# A Minibinder for a Bacterial DUF4258 Protein

The target was a bacterial protein containing a DUF4258 domain.

Target sequence: MRGREVDVQHVLQVPDEIRRSRSDPAVFLFYRLERPGRWLCAVVKRLNGEGFLITTYPTDAIKEGEQIWSR

Starting minibinder, 89 residues: DNVSRSVTETYRTPRGTYTLDVNLLALRDKDGSGMVVAWALVLNRNTGESALLVALYPSDPERESADAAIDRAAARITARAKRFVDARQ

Co-folded model of the target and the binder:
């Protein structure tokens, strides 16, 4: 399968960087560099130990959140 | 540095057969606390429909190994995936 689900799996399985949102401490941003100038971001909210995928989107820069982990 | 695991399970119910593709990654954040990022791709083998479940389970790297945290997380997200399937029966 070649689509958004495969992209989300990759970002969550092999992230390059994870950040915690500054505006919502329960929100985590998973980033994966796909190619120069193109990142994928998966936004996950944690509730009672569970996670819920809110959205995924491409971005040209990592601008949000406090880094909590990097490769 | 990172510990990961991929597990695939077939879940058979009276109304259908599902593939549960579970992936886990144990992380330590910079303040020393840990978590396991877990996701399960739930595929209905009869229809081809799928759903993605995600969980962020806390862990304690000072009290348990990454493998132990992954074992616990795998059991938890697998149980959640089965409940998700059962709720749609």
């Amino acid at each position: 399968m070649r689509g958004r689900e495969v992209d989300v799996q990759h970002v969550l399985q092999v992230p390059d960087e994870i950040r915690r949102s500054r505006s919502d401490p329960a929100v985590f941003l998973f980033y994966r560099l796909e190619r120069p100038g193109r990142w994928l971001c998966a936004v996950v909210k944690r509730l009672n130990g569970e996670g819920f995928l809110i959205t995924t989107y491409p971005t040209d820069a990592i601008k949000e959140g406090e880094q909590i982990w990097s490769r | 540095d990172n510990v990961s695991r991929s597990v695939t399970e077939t879940y058979r119910t009276p109304r259908g057969t599902y593939t549960l593709d579970v992936n886990l990654l144990a992380l330590r954040d910079k303040d020393g606390s840990g978590m396991v990022v877990a996701w399960a791709l739930v595929l209905n083998r009869n229809t081809g429909e799928s759903a993605l479940l995600v969980a962020l389970y806390p862990s304690d790297p000072e009290r348990e190994s990454a493998d132990a945290a992954i074992d616990r997380a795998a059991a938890r997200i697998t149980a959640r995936a089965k409940r998700f399937v059962d709720a749609r029966q």

The site comprised a target helix bearing E5, V8, Q9, L12 and Q13, a nonpolar strand surface around F28, F30 and V44, the segment from R46 to G51, and a strand carrying Q67, I68 and W69. All structures were computed, and every binding outcome was a prediction drawn from a modelled interface, not a measurement.

Each candidate was made from the best design so far, the incumbent, and compared with it.

## L56V

Binder L56, in the fourth strand, lay against target F28, F30, V44 and R46 and shared a backbone hydrogen bond with G49. Binding after L56V was predicted to be weaker. The candidate could not be placed reliably on the target; the shorter valine probably could not fill the space that leucine occupied.

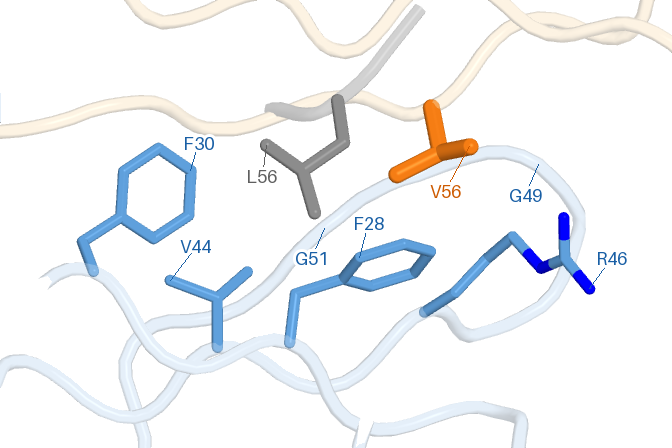
L56V beside target F28, F30, V44 and R46, with the old side chain gray, the new one orange and target residues blue. Only one of the repeated predictions is pictured each time, with dashes for its possible hydrogen bonds; the discussion ignores those that don't recur across predictions.

## R28S

Binder R28, in the second strand, only grazed target I68 and W69. The R28S candidate seemed, in the model, to bind less strongly than the incumbent. Its placement was uncertain, and arginine's faint contacts did not explain the loss.

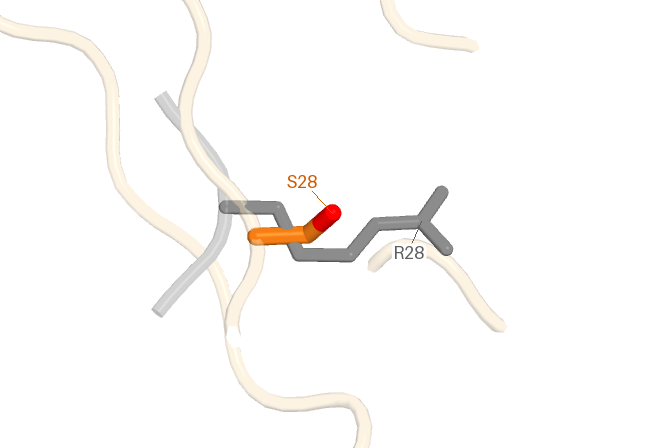
R28S, with no target residue near enough to draw.

## R28E

R28E reversed the charge of the same peripheral arginine. The replacement was classed as neutral for predicted affinity, and the starting design stayed. Glutamate brushed target W69, so a positive charge was apparently unnecessary here.

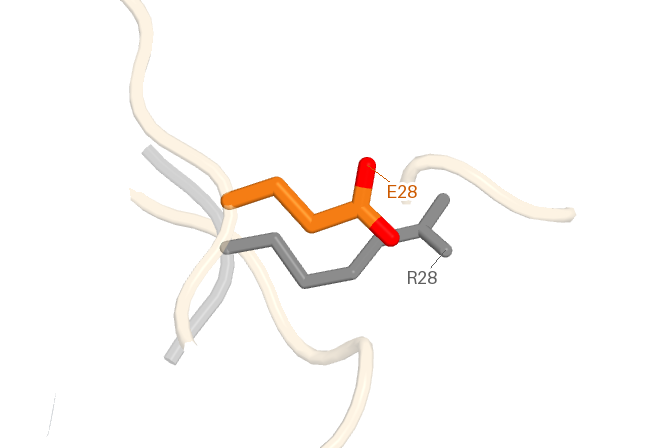
R28E, with no target residue within drawing range.

## D29R/M35A

Binder D29, in the second strand, touched target I68, while M35, in the third, touched target F28. With D29R/M35A, the modelled interaction suffered greatly. No dependable arrangement emerged. Arginine may have suited the nonpolar I68 poorly, or alanine may have left F28 uncovered, but the effects could not be separated.

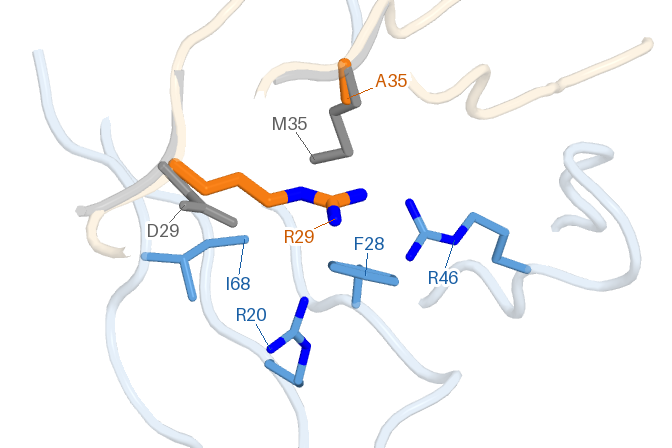
D29R/M35A laid onto the earlier design's pose, with target R20, F28, R46 and I68.

## S50V/Y57A

In the binder's fourth strand, S50 hydrogen-bonded to target E5 and Y57 rested on target G49. In sum, S50V/Y57A was a predicted setback. The complex was too uncertain for contacts to be read. Valine lacks serine's hydroxyl and alanine lacks tyrosine's ring, and either change could have mattered.

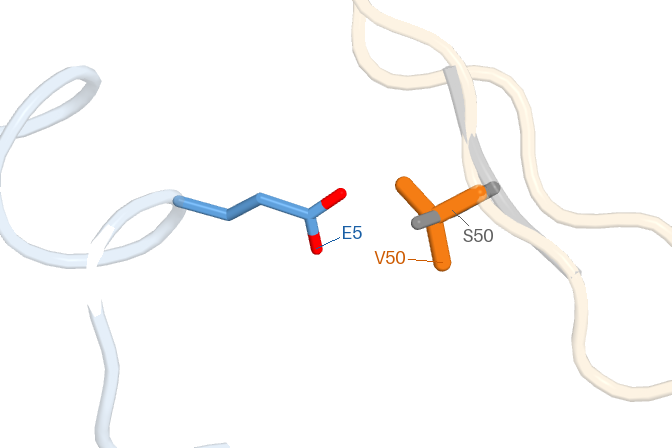
S50V near target E5, with the candidate laid onto the earlier design's pose.

## Y57L/R80I

This candidate replaced binder Y57, against target G49, together with R80 of the binder's helix, which formed a salt bridge with target E50 and a hydrogen bond to the G51 backbone. Computed binding after Y57L/R80I was weaker. No trustworthy pose was found. Isoleucine can make neither polar contact, a plausible cost, although Y57L may have contributed.

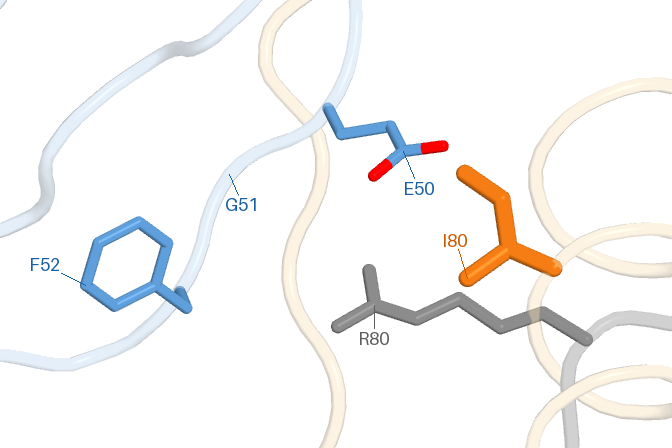
R80I with target E50, G51 and F52.

## V54F/Y57L

Binder V54, in the fourth strand, sat against target L12 and V44 and paired its backbone with G51; binder Y57 lay over target G49. The V54F/Y57L candidate appeared in the prediction to bind less strongly than the incumbent. Its position was unresolved. Phenylalanine may have been too bulky, but every candidate lacking Y57 had fared worse, so the cause remained ambiguous.

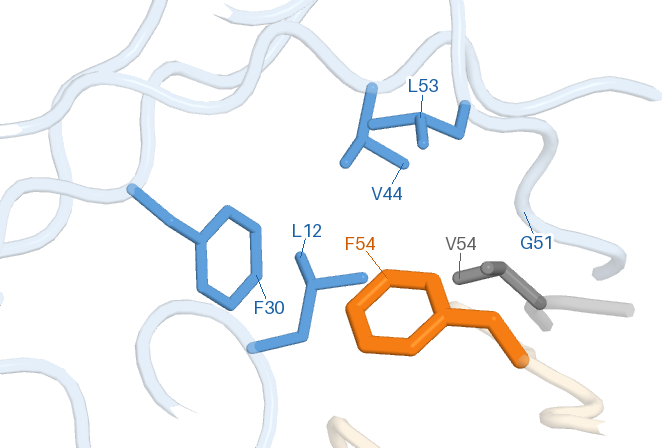
V54F among target L12, F30, V44, G51 and L53.

## D29L/A55G

Binder D29 touched target I68, and A55, in the fourth strand, touched target E50. D29L/A55G was classed as greatly enhancing predicted affinity and became the incumbent.

L29 lay against I68, whereas G55 only skimmed target G51. Binder N2 lost its hold on target W69, and binder M35 left target F28. Leucine plausibly suited the hydrocarbon side chain of I68 better than a carboxylate, which is costly to strip of water, but neither replacement was tested alone.

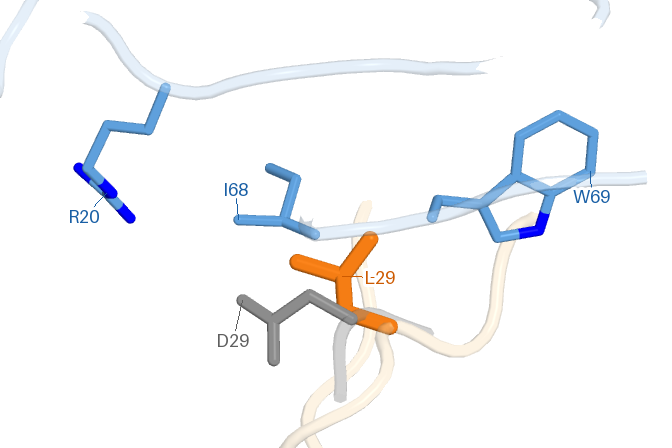
D29L with target R20, I68 and W69.

## L52V

In the new incumbent, fourth-strand L52 leaned on V8 and Q9 of the target helix. The predicted interaction was essentially unaffected by L52V, which was not kept. Valine touched target E5 instead, and binder W39 lost contact with target Q13. The helix face seemed to accommodate either aliphatic side chain.

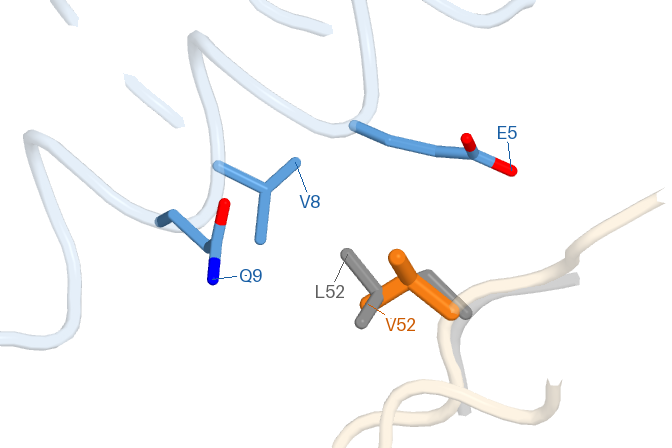
L52V beside target E5, V8 and Q9.

## G55N

Binder G55 had no side chain and scarcely reached target G51. G55N amounted to a predicted improvement and joined D29L in the incumbent.

Asparagine rested on target E50 and hydrogen-bonded to the backbones of G49 and G51. Elsewhere, binder V37 gained contact with target L12, and binder W39 a hydrogen bond to target Q9. Restoring a side chain may have steadied the strand and its fit against E50; this comparison could not show how much the hydrogen bonds added.

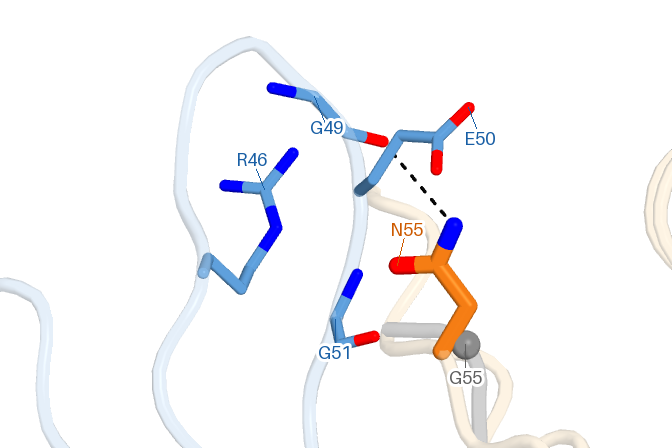
G55N with target R46, G49, E50 and G51.

## A75R/I77M

A75 and I77, in the binder's helix, had no persistent contact with the target. Binding after A75R/I77M was computed to be about the same, and the incumbent stood. Neither new side chain engaged the target, which probably explained the result, although the bond from binder W39 to target Q9 disappeared.

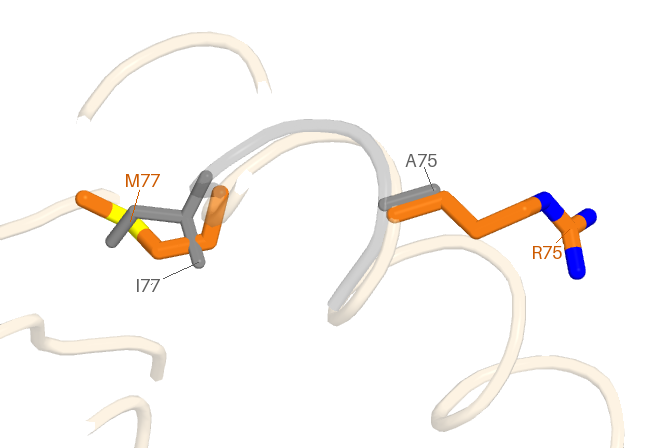
A75R/I77M, with no target residue close enough to show.

## N55A/I77M

Binder N55 touched target E50 and bonded to the backbone on either side of it, while binder I77 stood clear of the interface. The N55A/I77M candidate seemed in the model to bind about as strongly as the incumbent and was not adopted.

Alanine kept the E50 contact without those hydrogen bonds. Binder L29 regained contact with target I68, and binder Y57 settled against target G49 and E50. This packing may have compensated, or having a side chain at position 55 may have mattered more than its polarity.

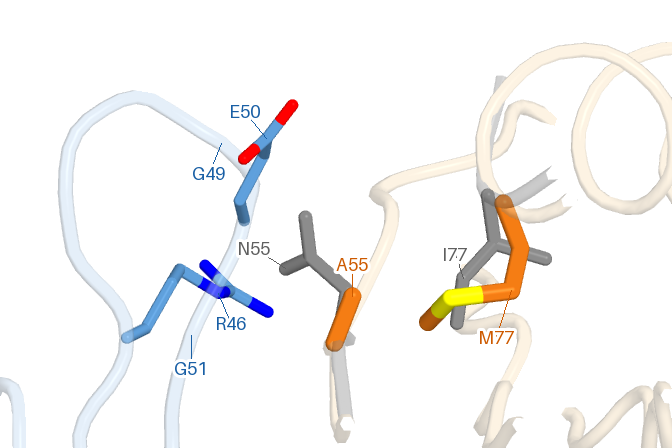
N55A/I77M with target R46, G49, E50 and G51.

## R28E/A75R

Binder R28 lightly touched target W69, and binder A75 had no lasting target partner. The prediction classed R28E/A75R as affinity-neutral, leaving the incumbent in place. E28 grazed W69 and R75 remained unengaged, so both charges probably lay too far out to matter.

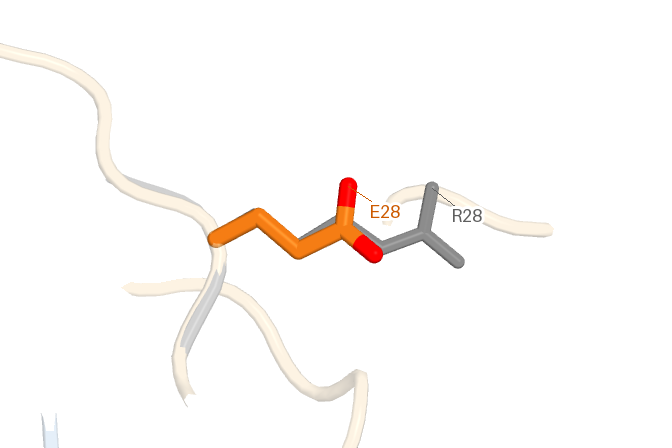
R28E, with no target residue near enough to appear.

## V54A

Binder V54 covered the nonpolar side chains of target L12 and V44. The modelled interaction suffered with V54A. Alanine made only glancing contact with target L12, G51 and F52, while target Q9 lost its hydrogen bond to binder W39 and its contact with binder L52. The smaller side chain probably left a gap and loosened the neighbouring fit along the helix.

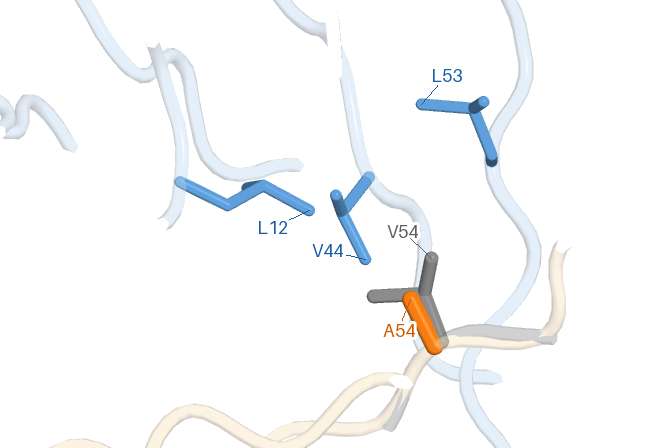
V54A with target L12, V44 and L53.

## G48H/S50D

In the binder's fourth strand, the G48 backbone hydrogen-bonded to target R2, and S50 to target E5. Overall, G48H/S50D was a neutral change in predicted binding and was not retained. Histidine hardly reached R2, and aspartate put a negative charge near that of E5. Exposure to water at this edge may have softened both the lost bonds and the repulsion.

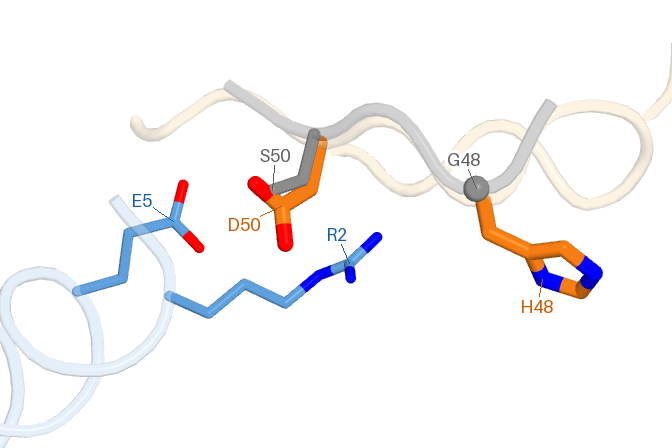
G48H/S50D beside target R2 and E5.

## K30N

Binder K30, in a loop, lay along target Q67 and I68, hydrogen-bonding to Q67 and pairing backbones with I68. Binding after K30N was expected to be about the same, so lysine stayed. Asparagine preserved the pairing and packing with I68 and bonded to the backbones of both target residues, suggesting that lysine's charge was dispensable.

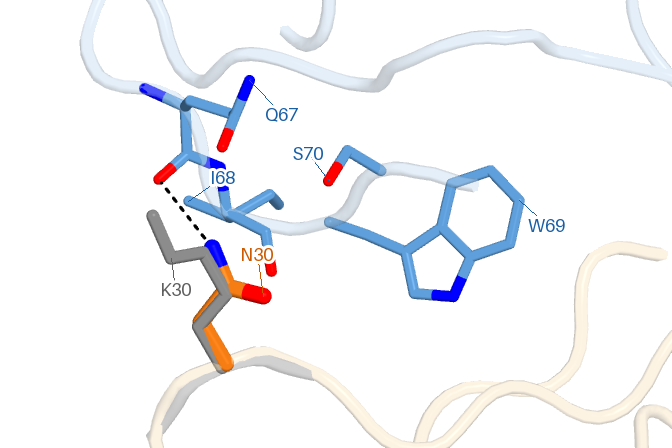
K30N with target Q67, I68, W69 and S70.

## K30S/R80Q

Binder K30 held target Q67 and I68, while binder R80 engaged target E50 and the G51 backbone. The K30S/R80Q candidate appeared, by prediction, to bind far less strongly than the incumbent.

Serine kept hydrogen bonds to the I68 backbone but lost the packing and the bond to Q67. Glutamine merely grazed G51, with no salt bridge to E50. Binder R76 also came near the like-charged target R46, and binder W39 lost its bond to target Q9. Weakening two separate anchors probably caused the decline, though their shares were unknown.

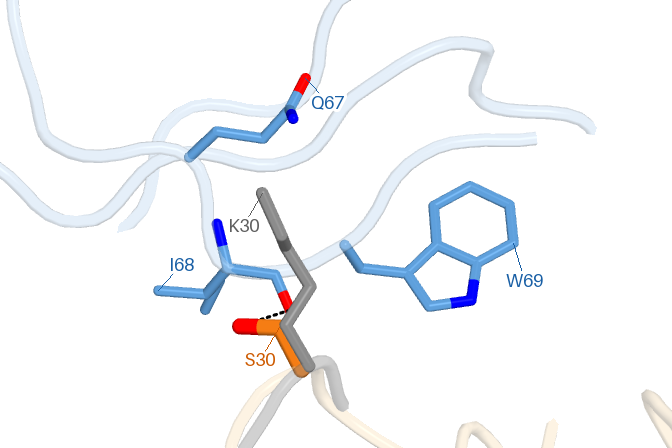
K30S with target Q67, I68 and W69.

## The resulting design

The best design carried D29L/A55N relative to the start, position 55 having passed through glycine. It was predicted to bind far better than the starting design, and its interface was modelled with confidence.

Final sequence: DNVSRSVTETYRTPRGTYTLDVNLLALRLKDGSGMVVAWALVLNRNTGESALLVNLYPSDPERESADAAIDRAAARITARAKRFVDARQ

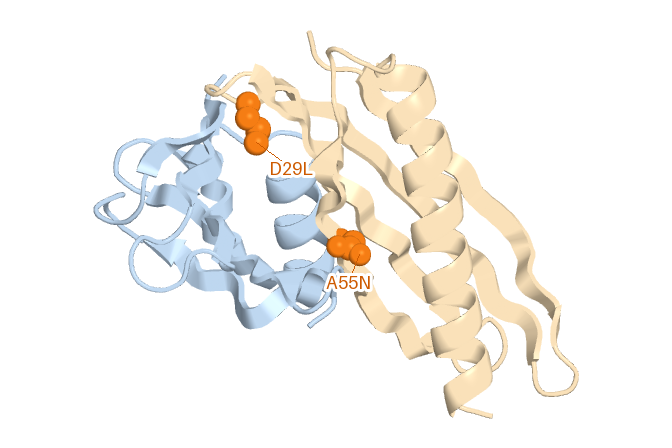
The final complex, with the target pale blue, the binder pale orange and side chains differing from the start as orange spheres.

## What the target wanted

The predictions favored a closely fitted nonpolar centre: binder L56 against target F28, F30 and V44, and binder V54 against target L12 and V44. Binder L25, L27, V37 and W39 extended this surface but were never varied. Around it, the best design placed arginine at binder position 80 opposite target E50 and leucine at 29 near target I68. Asparagine or alanine served at binder position 55, lysine or asparagine at 30, and leucine or valine at 52.

The predictions argued against shortening binder V54 or L56, against serine at 28, and against glycine in place of N55. Replacing binder R80 or Y57, or introducing D29R, M35A, K30S, S50V or V54F, also accompanied losses, though only paired replacements supported those cautions.